Researcher: The target is a protein-L-isoaspartate O-methyltransferase from Pseudomonadota: MLRQQQRLVEQLRTAGIQDQRVLAVMGQVPRHQFVDEALANRAYEASALPIGYGQTISHPYTVACMTAALLENQSHAPARLRVLEIGTGSGFQTAVLAALVARVYSIERLALLATRAAQRLQQLKLRNVRLQHGDGNHGWPDYAPFDGIVVTAAAKGIPRPLAQQLTIGGCMVTPLDTGQEQVLIRLTRTTAEEFCHELLGPATFVPLLSGVAFGVSP

The starting minibinder is: MSFLEELREFIEKFKRGEVSPREMRRMKRKLFRELSRLVQQGNFNSEFAEEILELLEGNPELIEEMDR

Folding the sequences together gives this model.
Amino acid sequence: MLRQQQRLVEQLRTAGIQDQRVLAVMGQVPRHQFVDEALANRAYEASALPIGYGQTISHPYTVACMTAALLENQSHAPARLRVLEIGTGSGFQTAVLAALVARVYSIERLALLATRAAQRLQQLKLRNVRLQHGDGNHGWPDYAPFDGIVVTAAAKGIPRPLAQQLTIGGCMVTPLDTGQEQVLIRLTRTTAEEFCHELLGPATFVPLLSGVAFGVSP
Amino acid sequence: MSFLEELREFIEKFKRGEVSPREMRRMKRKLFRELSRLVQQGNFNSEFAEEILELLEGNPELIEEMDR
Repeated sequence: MLRQQQRLVEQLRTAGIQDQRVLAVMGQVPRHQFVDEALANRAYEASALPIGYGQTISHPYTVACMTAALLENQSHAPARLRVLEIGTGSGFQTAVLAALVARVYSIERLALLATRAAQRLQQLKLRNVRLQHGDGNHGWPDYAPFDGIVVTAAAKGIPRPLAQQLTIGGCMVTPLDTGQEQVLIRLTRTTAEEFCHELLGPATFVPLLSGVAFGVSP
Repeated sequence: MSFLEELREFIEKFKRGEVSPREMRRMKRKLFRELSRLVQQGNFNSEFAEEILELLEGNPELIEEMDR
């Protein structure tokens, strides 16, 4: 483990991340390979970084926090979990999830970003990831239901099509835009028709947009 | 003619201001199809991906027009 990765893991622990498997993966996945080479020296800073196309690689704390929240109370079966990610972005969250769960399905609306992410994930030889260039608002019905859903863009309300693609007992971690601020929530599907939610803290994400594009975000 | 050759010719035509709206829509559809295929392939063709990325990232005005 690089010295910079060790410092990042210690910062995450100090910030309150307690899941040892998440901490271990955050120290092993090479975050510097998910940013432009010019930014590689900054990859392990406690910050979000630009990745082109108006998008960012999320703050390491945000990645770790969302991953830990997704896996909470599923400790004996992470290796069986099937997880959907909305907003592949750089592919970093995708790689973190892929090291922890059985299968990751990830959707990116920007074709050029999806292509770059696919290239990076191939270079890491991850075999349990399936990518799609598509509109993430619809989820991925062909592979539904999912044990977990991670949404990396802020919607105005609970994404109902995504919530309906959760297994019973599964959860979705998503930022919501309240108009004044963004909050991170965990939504758990408790029965076929019932959900409960928990506030996890503040959030800062790009908007969840519909449709597809090549690389320009509105 | 290969897709990469077709794309290079299209870019040169775009730079000359000679691409019609119909031609733009046609190339846009072809690009989405090619990139979506590339992303879902089990044997990801990294060299082909890098060539497409270099061509498009080198022509940001084309990307803006395709996304308009």

Where do they meet?

Modeller: All structures and binding effects here are model predictions, with no assay behind them. The target offers a helical stretch from Ala111 to Gln122, a strand from Leu131 to His133, and loops carrying Tyr53 and Ala213 to Val216. The binder's helix 2 lies against the helical stretch, the strand and Phe214. Helix 3 faces Leu112, Arg116 and Tyr53, and helix 4 meets the Phe214 loop. Tyr53 and all residues numbered above 100 are the target's; Leu53 and the rest are the binder's.

Researcher: Each round is compared with the template, the best design so far. What does K28Y/E57R do?

Modeller: It gives a far poorer predicted binder. Tyr28 touches Phe214 as lysine does, but Arg57 gives up a hydrogen bond to Tyr53 and a salt bridge to Arg116, whose own salt bridge to Glu50 also goes. Placing two positive charges together probably contributes.

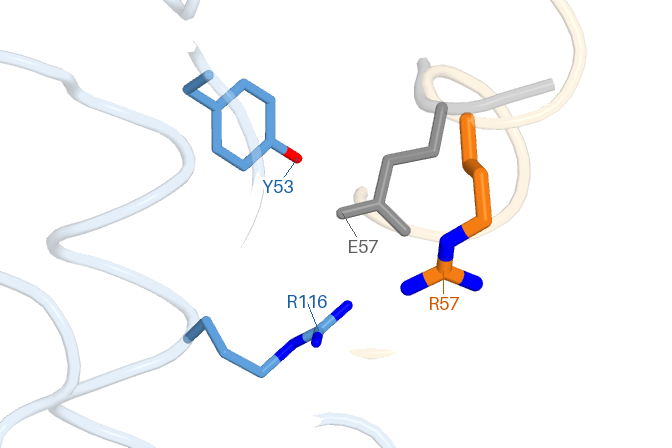
E57R beside target Tyr53 and Arg116, with the old side chain gray, the new one orange and target residues blue. Dashes in these pictures mark polar contacts in a single prediction; some don't hold up in repeat predictions, and the text doesn't count them.

Researcher: And F32Y/V39A?

Modeller: The calculation strongly disfavors it. Tyr32 keeps the phenylalanine's contacts except Ala111. Val39 rests against Ala114, Leu131 and Gln132, whereas alanine only grazes that patch and may leave it underfilled.

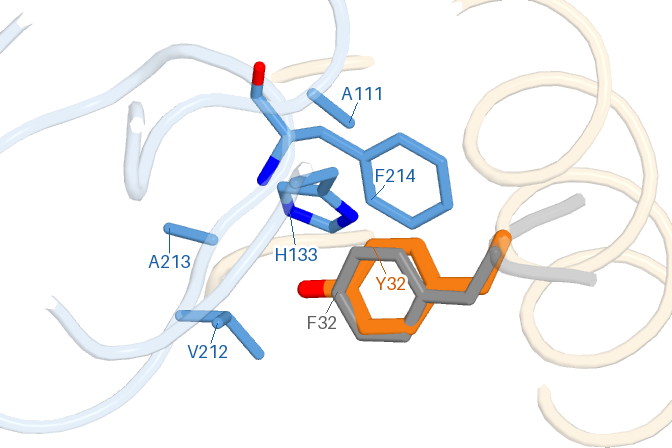
F32Y with target Ala111, His133 and Phe214.

Researcher: What about F32A/V39I?

Modeller: The modelled interface improves, and this becomes the template. Ile39 reaches Ala114, Thr115 and Leu131, perhaps filling that patch more fully. Ala32 retains only Phe214, Leu35 leaves Ala111, and Ser36 loses its hydrogen bond to His133. The contacts alone don't explain the gain, and neither mutation can be credited separately.

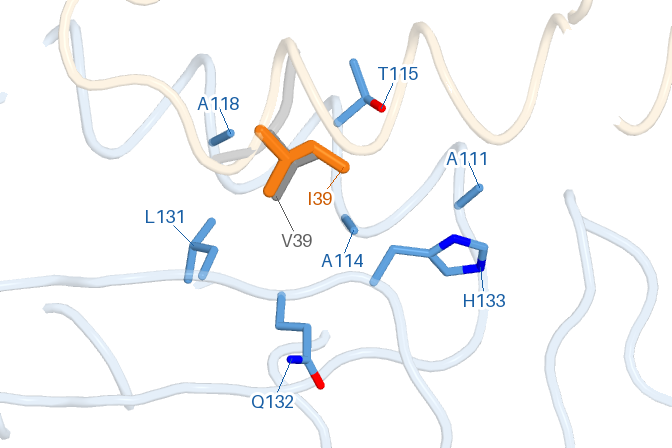
V39I with target Ala114, Thr115 and Leu131.

Researcher: How does I39H/D67L fare?

Modeller: It is heavily disfavored, with no reliable placement on the target. Histidine brings a polar ring to an aliphatic position, and leucine cannot reproduce Asp67's side-chain hydrogen bonds to the backbone of Phe214, Gly215 and Val216. Either could be responsible.

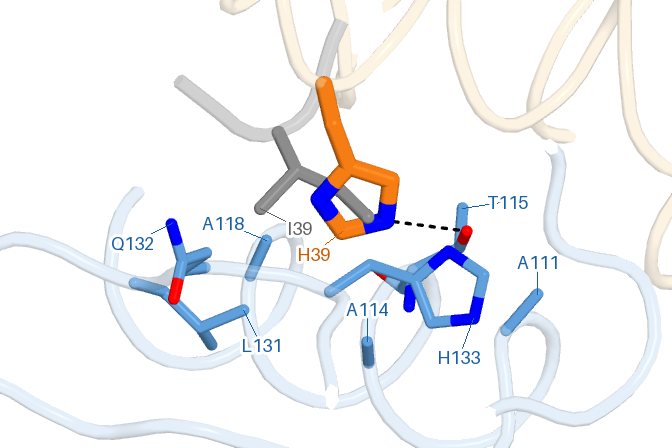
I39H with target Ala114, Thr115 and Leu131.

Researcher: And F44Q/D67L?

Modeller: The modelled interface deteriorates sharply. Gln44 keeps the phenylalanine's neighbors, Ala118, Gln119 and Gln122, and adds hydrogen bonds. Leu67 touches Tyr53 and Phe214 but loses the bonds to the loop backbone, which new bonds elsewhere apparently cannot replace.

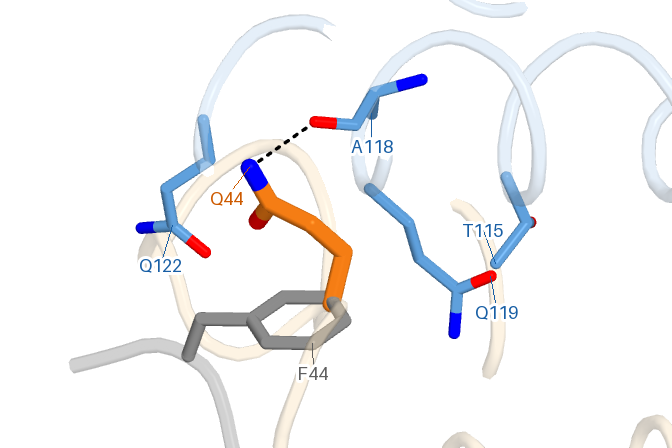
F44Q with target Ala118, Gln119 and Gln122, the old binder laid onto the new pose.

Researcher: What comes of L35Y/L53I?

Modeller: A much poorer predicted binder, whose position is uncertain. In the template, Leu35 lies against Thr115 and Phe214, and Leu53 against Leu112, Thr115 and Arg116. A large polar ring or a branch nearer the backbone might disturb that fit.

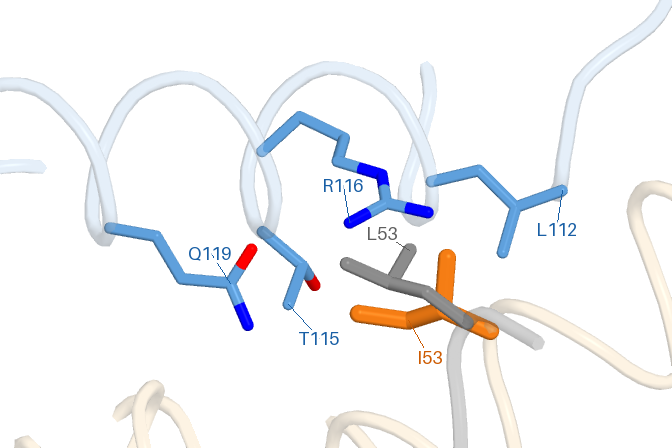
L53I with target Leu112, Thr115 and Arg116.

Researcher: And L38I/L56M?

Modeller: This is a better predicted binder and takes over as the template. Ile38 remains peripheral, brushing Ala118 as well as Thr115, while Met56 keeps the leucine's contact with Leu112. Leu35 gains Ala111 and Leu112, and Ile39 trades Thr115 for Gln132. The benefit may come from neighboring hydrophobic side chains settling more closely.

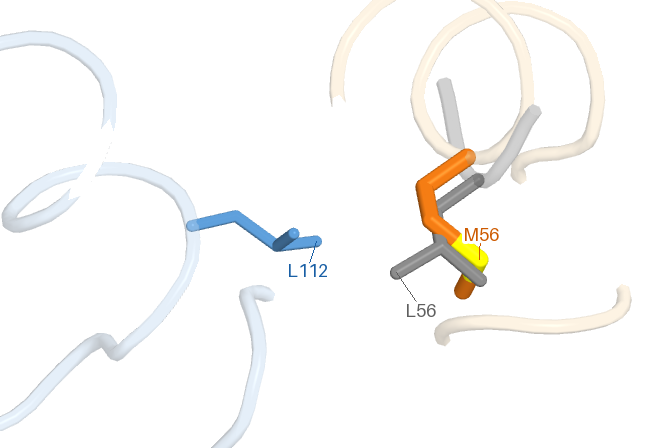
L56M beside target Leu112.

Researcher: What happens with E57F/E64F?

Modeller: The calculation disfavors it by a wide margin and finds no dependable pose. Phenylalanine cannot supply Glu57's salt bridge to Arg116 or its hydrogen bond to Tyr53. The other ring replaces Glu64 beside Val216, so the cause stays ambiguous.

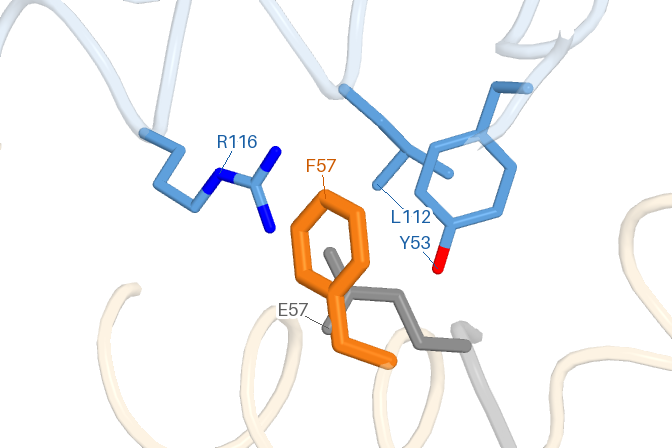
E57F with target Tyr53, Leu112 and Arg116.

Researcher: And K28F/D67Y?

Modeller: The modelled interface deteriorates greatly, and the binder shifts. Phe28 still meets Phe214, but Tyr67 hydrogen-bonds to the backbone of Ala111 and Leu112 instead of the loop. Leu31 and Leu35 both lose Phe214, suggesting that the aspartate helps hold the binder in register.

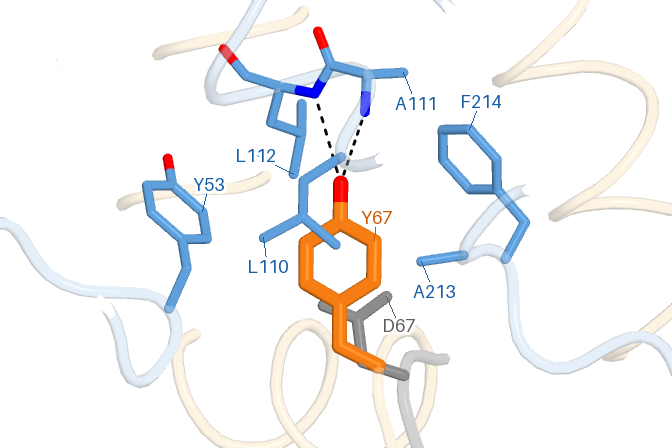
D67Y with target Tyr53, Ala111, Leu112 and Phe214, the old binder laid onto the new pose.

Researcher: How about I39Y/E57V?

Modeller: It is a far poorer predicted binder, with no trustworthy bound arrangement. Tyrosine may be too bulky for the isoleucine's place by Ala114 and Leu131, and valine removes the acidic partner of Arg116.

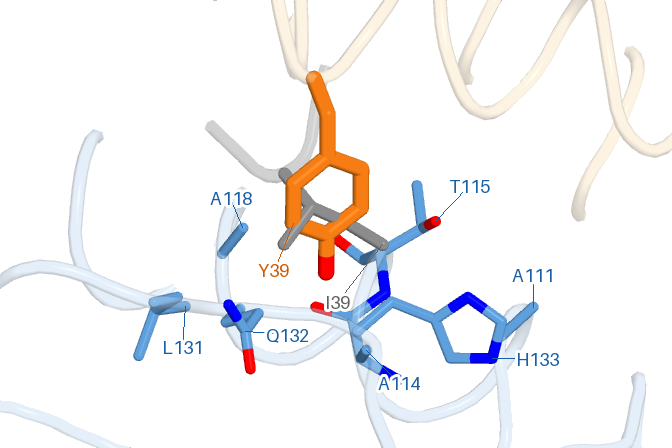
I39Y with target Ala114, Leu131 and Gln132.

Researcher: And F44V/L53F?

Modeller: Strongly disfavored, and the model cannot place it with confidence. Valine may be too short to cover Ala118, Gln119 and Gln122 as Phe44 does, while Phe53 could crowd the leucine's space by Leu112 and Thr115.

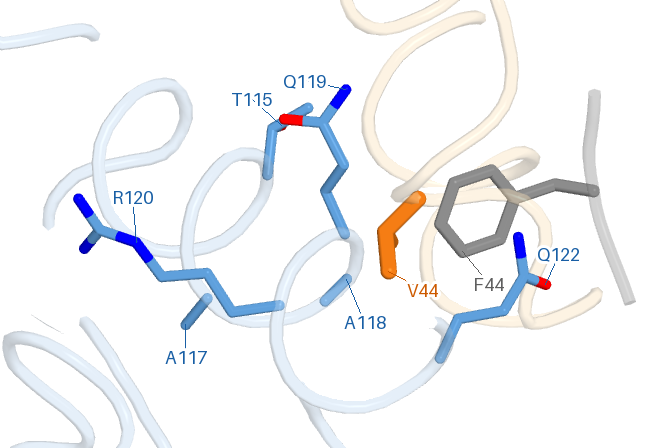
F44V with target Ala118, Gln119 and Gln122, the variant laid onto the earlier design's pose.

Researcher: What does A32T/L35Q give?

Modeller: A large deterioration of the modelled interface. Thr32 has less contact with Phe214 than alanine does. Gln35 keeps Ala111 and hydrogen-bonds to Thr115, but loses Leu112 and Phe214. A polar amide seems a poor exchange for leucine among these greasy side chains.

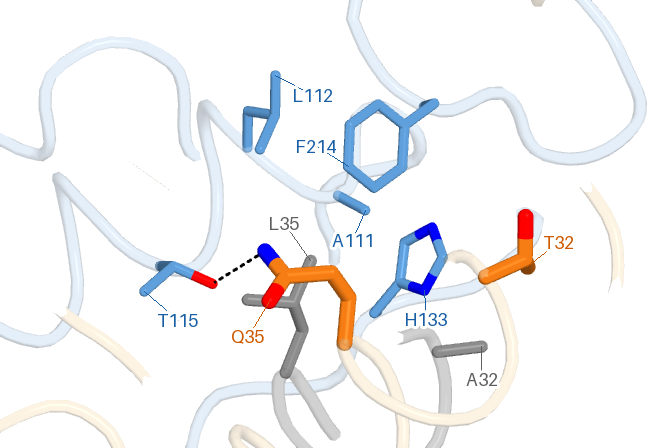
L35Q/A32T with target Ala111, Leu112, Thr115 and Phe214.

Researcher: And Q40F/E50A?

Modeller: That is a poorer predicted binder, though the drop is less severe. Gln40 only skims Leu131, whereas Phe40 reaches Arg130 and Trp140. Ala50, however, loses the salt bridge to Arg116 and the hydrogen bond to Gln119, and Ile63 leaves Val216. These losses seem to outweigh the ring's new contacts.

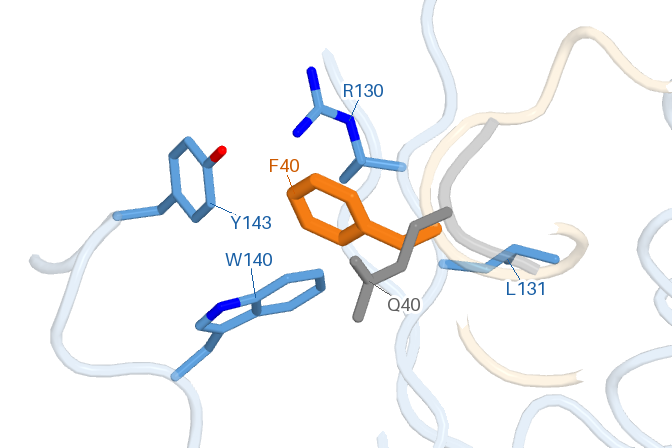
Q40F with target Arg130, Leu131 and Trp140.

Researcher: How does L35V/E64G turn out?

Modeller: The calculation weighs heavily against it. The shorter Val35 keeps Ala111 but no longer reaches Leu112, Thr115 or Phe214. Gly64 gives up Val216, and glycine may also loosen helix 4.

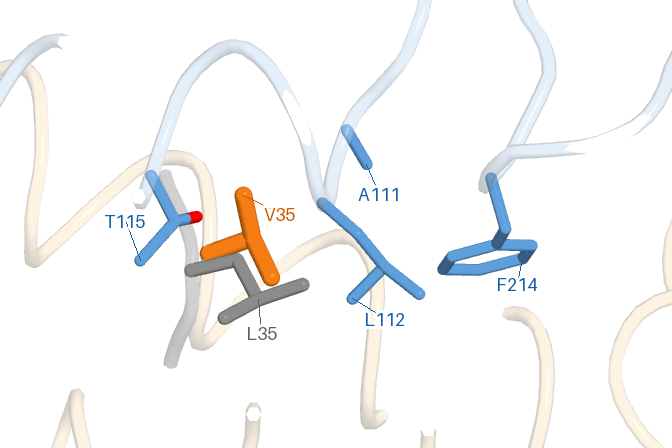
L35V with target Ala111, Leu112, Thr115 and Phe214.

Researcher: And I39S/D67E?

Modeller: The modelled interface deteriorates markedly, with a shifted pose. Ser39 makes no lasting contact where isoleucine meets Ala114, Leu131 and Gln132. Glu67 keeps the charge and touches Ala213, yet loses the hydrogen bonds to the loop backbone. Length as well as charge appears to matter there.

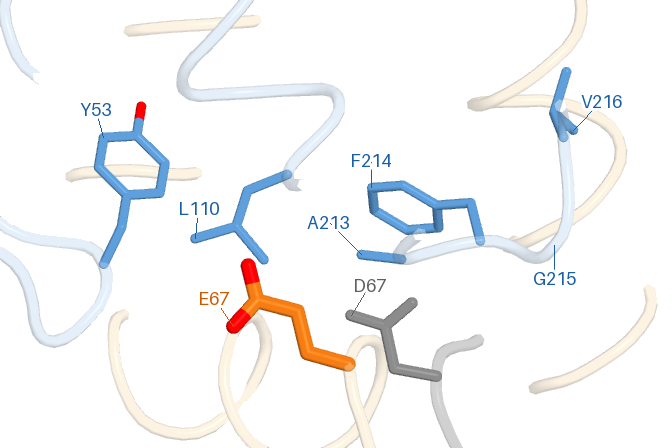
D67E with target Ala213, Phe214, Gly215 and Val216.

Researcher: What about K28E/E57L?

Modeller: It is a much poorer predicted binder, without a credible pose. The charge reverses where Lys28 meets Phe214, and Leu57 cannot make the polar links to Tyr53 and Arg116. Every replacement of Glu57 fares badly, though always alongside another mutation.

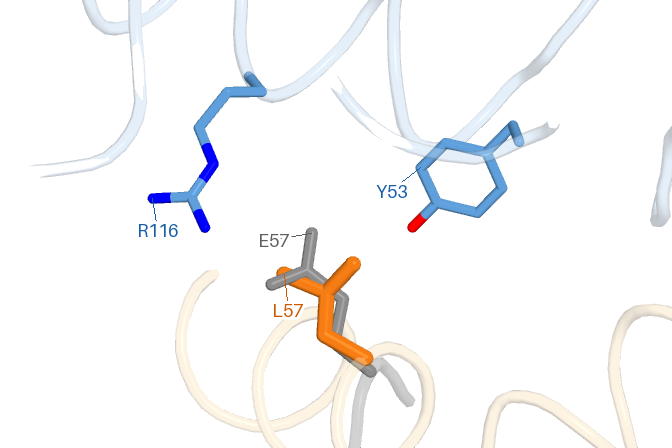
E57L beside target Tyr53 and Arg116.

Researcher: And L35F/E64D?

Modeller: The calculation disfavors it greatly. Phe35 keeps Ala111, Leu112 and Phe214 but loses Thr115, and the shorter Asp64 scarcely reaches Val216. Ile39 leaves Gln132, and hydrogen bonds around Phe44 rearrange. The ring may fit less well than leucine, although these modest changes don't clearly explain so large a drop.

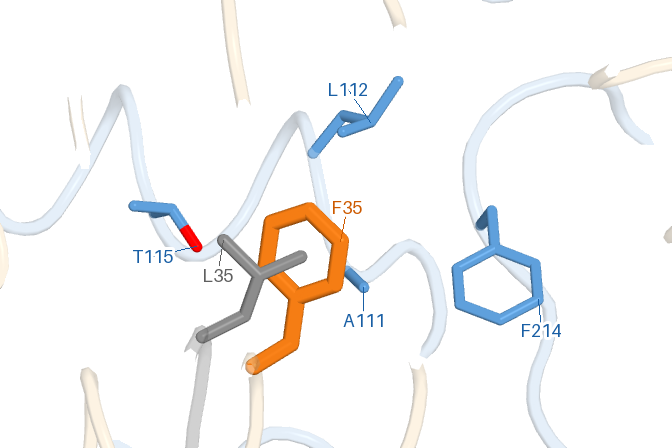
L35F with target Ala111, Leu112, Thr115 and Phe214.

Researcher: Which design comes out best overall?

Modeller: The template carrying F32A/L38I/V39I/L56M. It is a far better predicted binder than the start, with a confidently modelled interface: MSFLEELREFIEKFKRGEVSPREMRRMKRKLARELSRIIQQGNFNSEFAEEILELMEGNPELIEEMDR

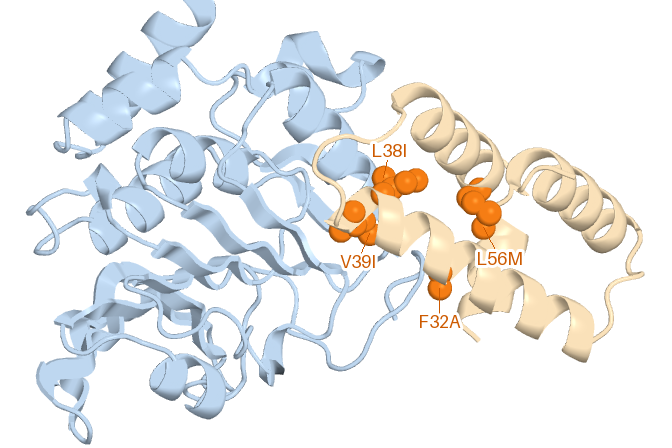
The final complex, with the target pale blue, the binder pale orange and side chains that differ from the start as orange spheres.

Researcher: So what does this target want from a binder?

Modeller: Because the mutations come in pairs, each position's preference is an inference. The predictions favor a mainly aliphatic center: Leu35 spanning the target's Ala111, Leu112, Thr115 and Phe214, Ile39 against Ala114 and Leu131, and Leu53 and Met56 around Leu112. Phe44 covers the target helix near Ala118. Position 32 needs no ring, since alanine serves alongside Ile39, and Ile38 sits at the margin.

Around that center, they favor precisely placed acids: Glu50 and Glu57 paired with the target's Arg116, and Asp67 bonded to the backbone from Phe214 to Val216. They disfavor removing or reversing those charges, lengthening Asp67, and putting aromatic, polar or smaller side chains at 35 and 39. Extra contacts elsewhere do not appear to make up for those losses.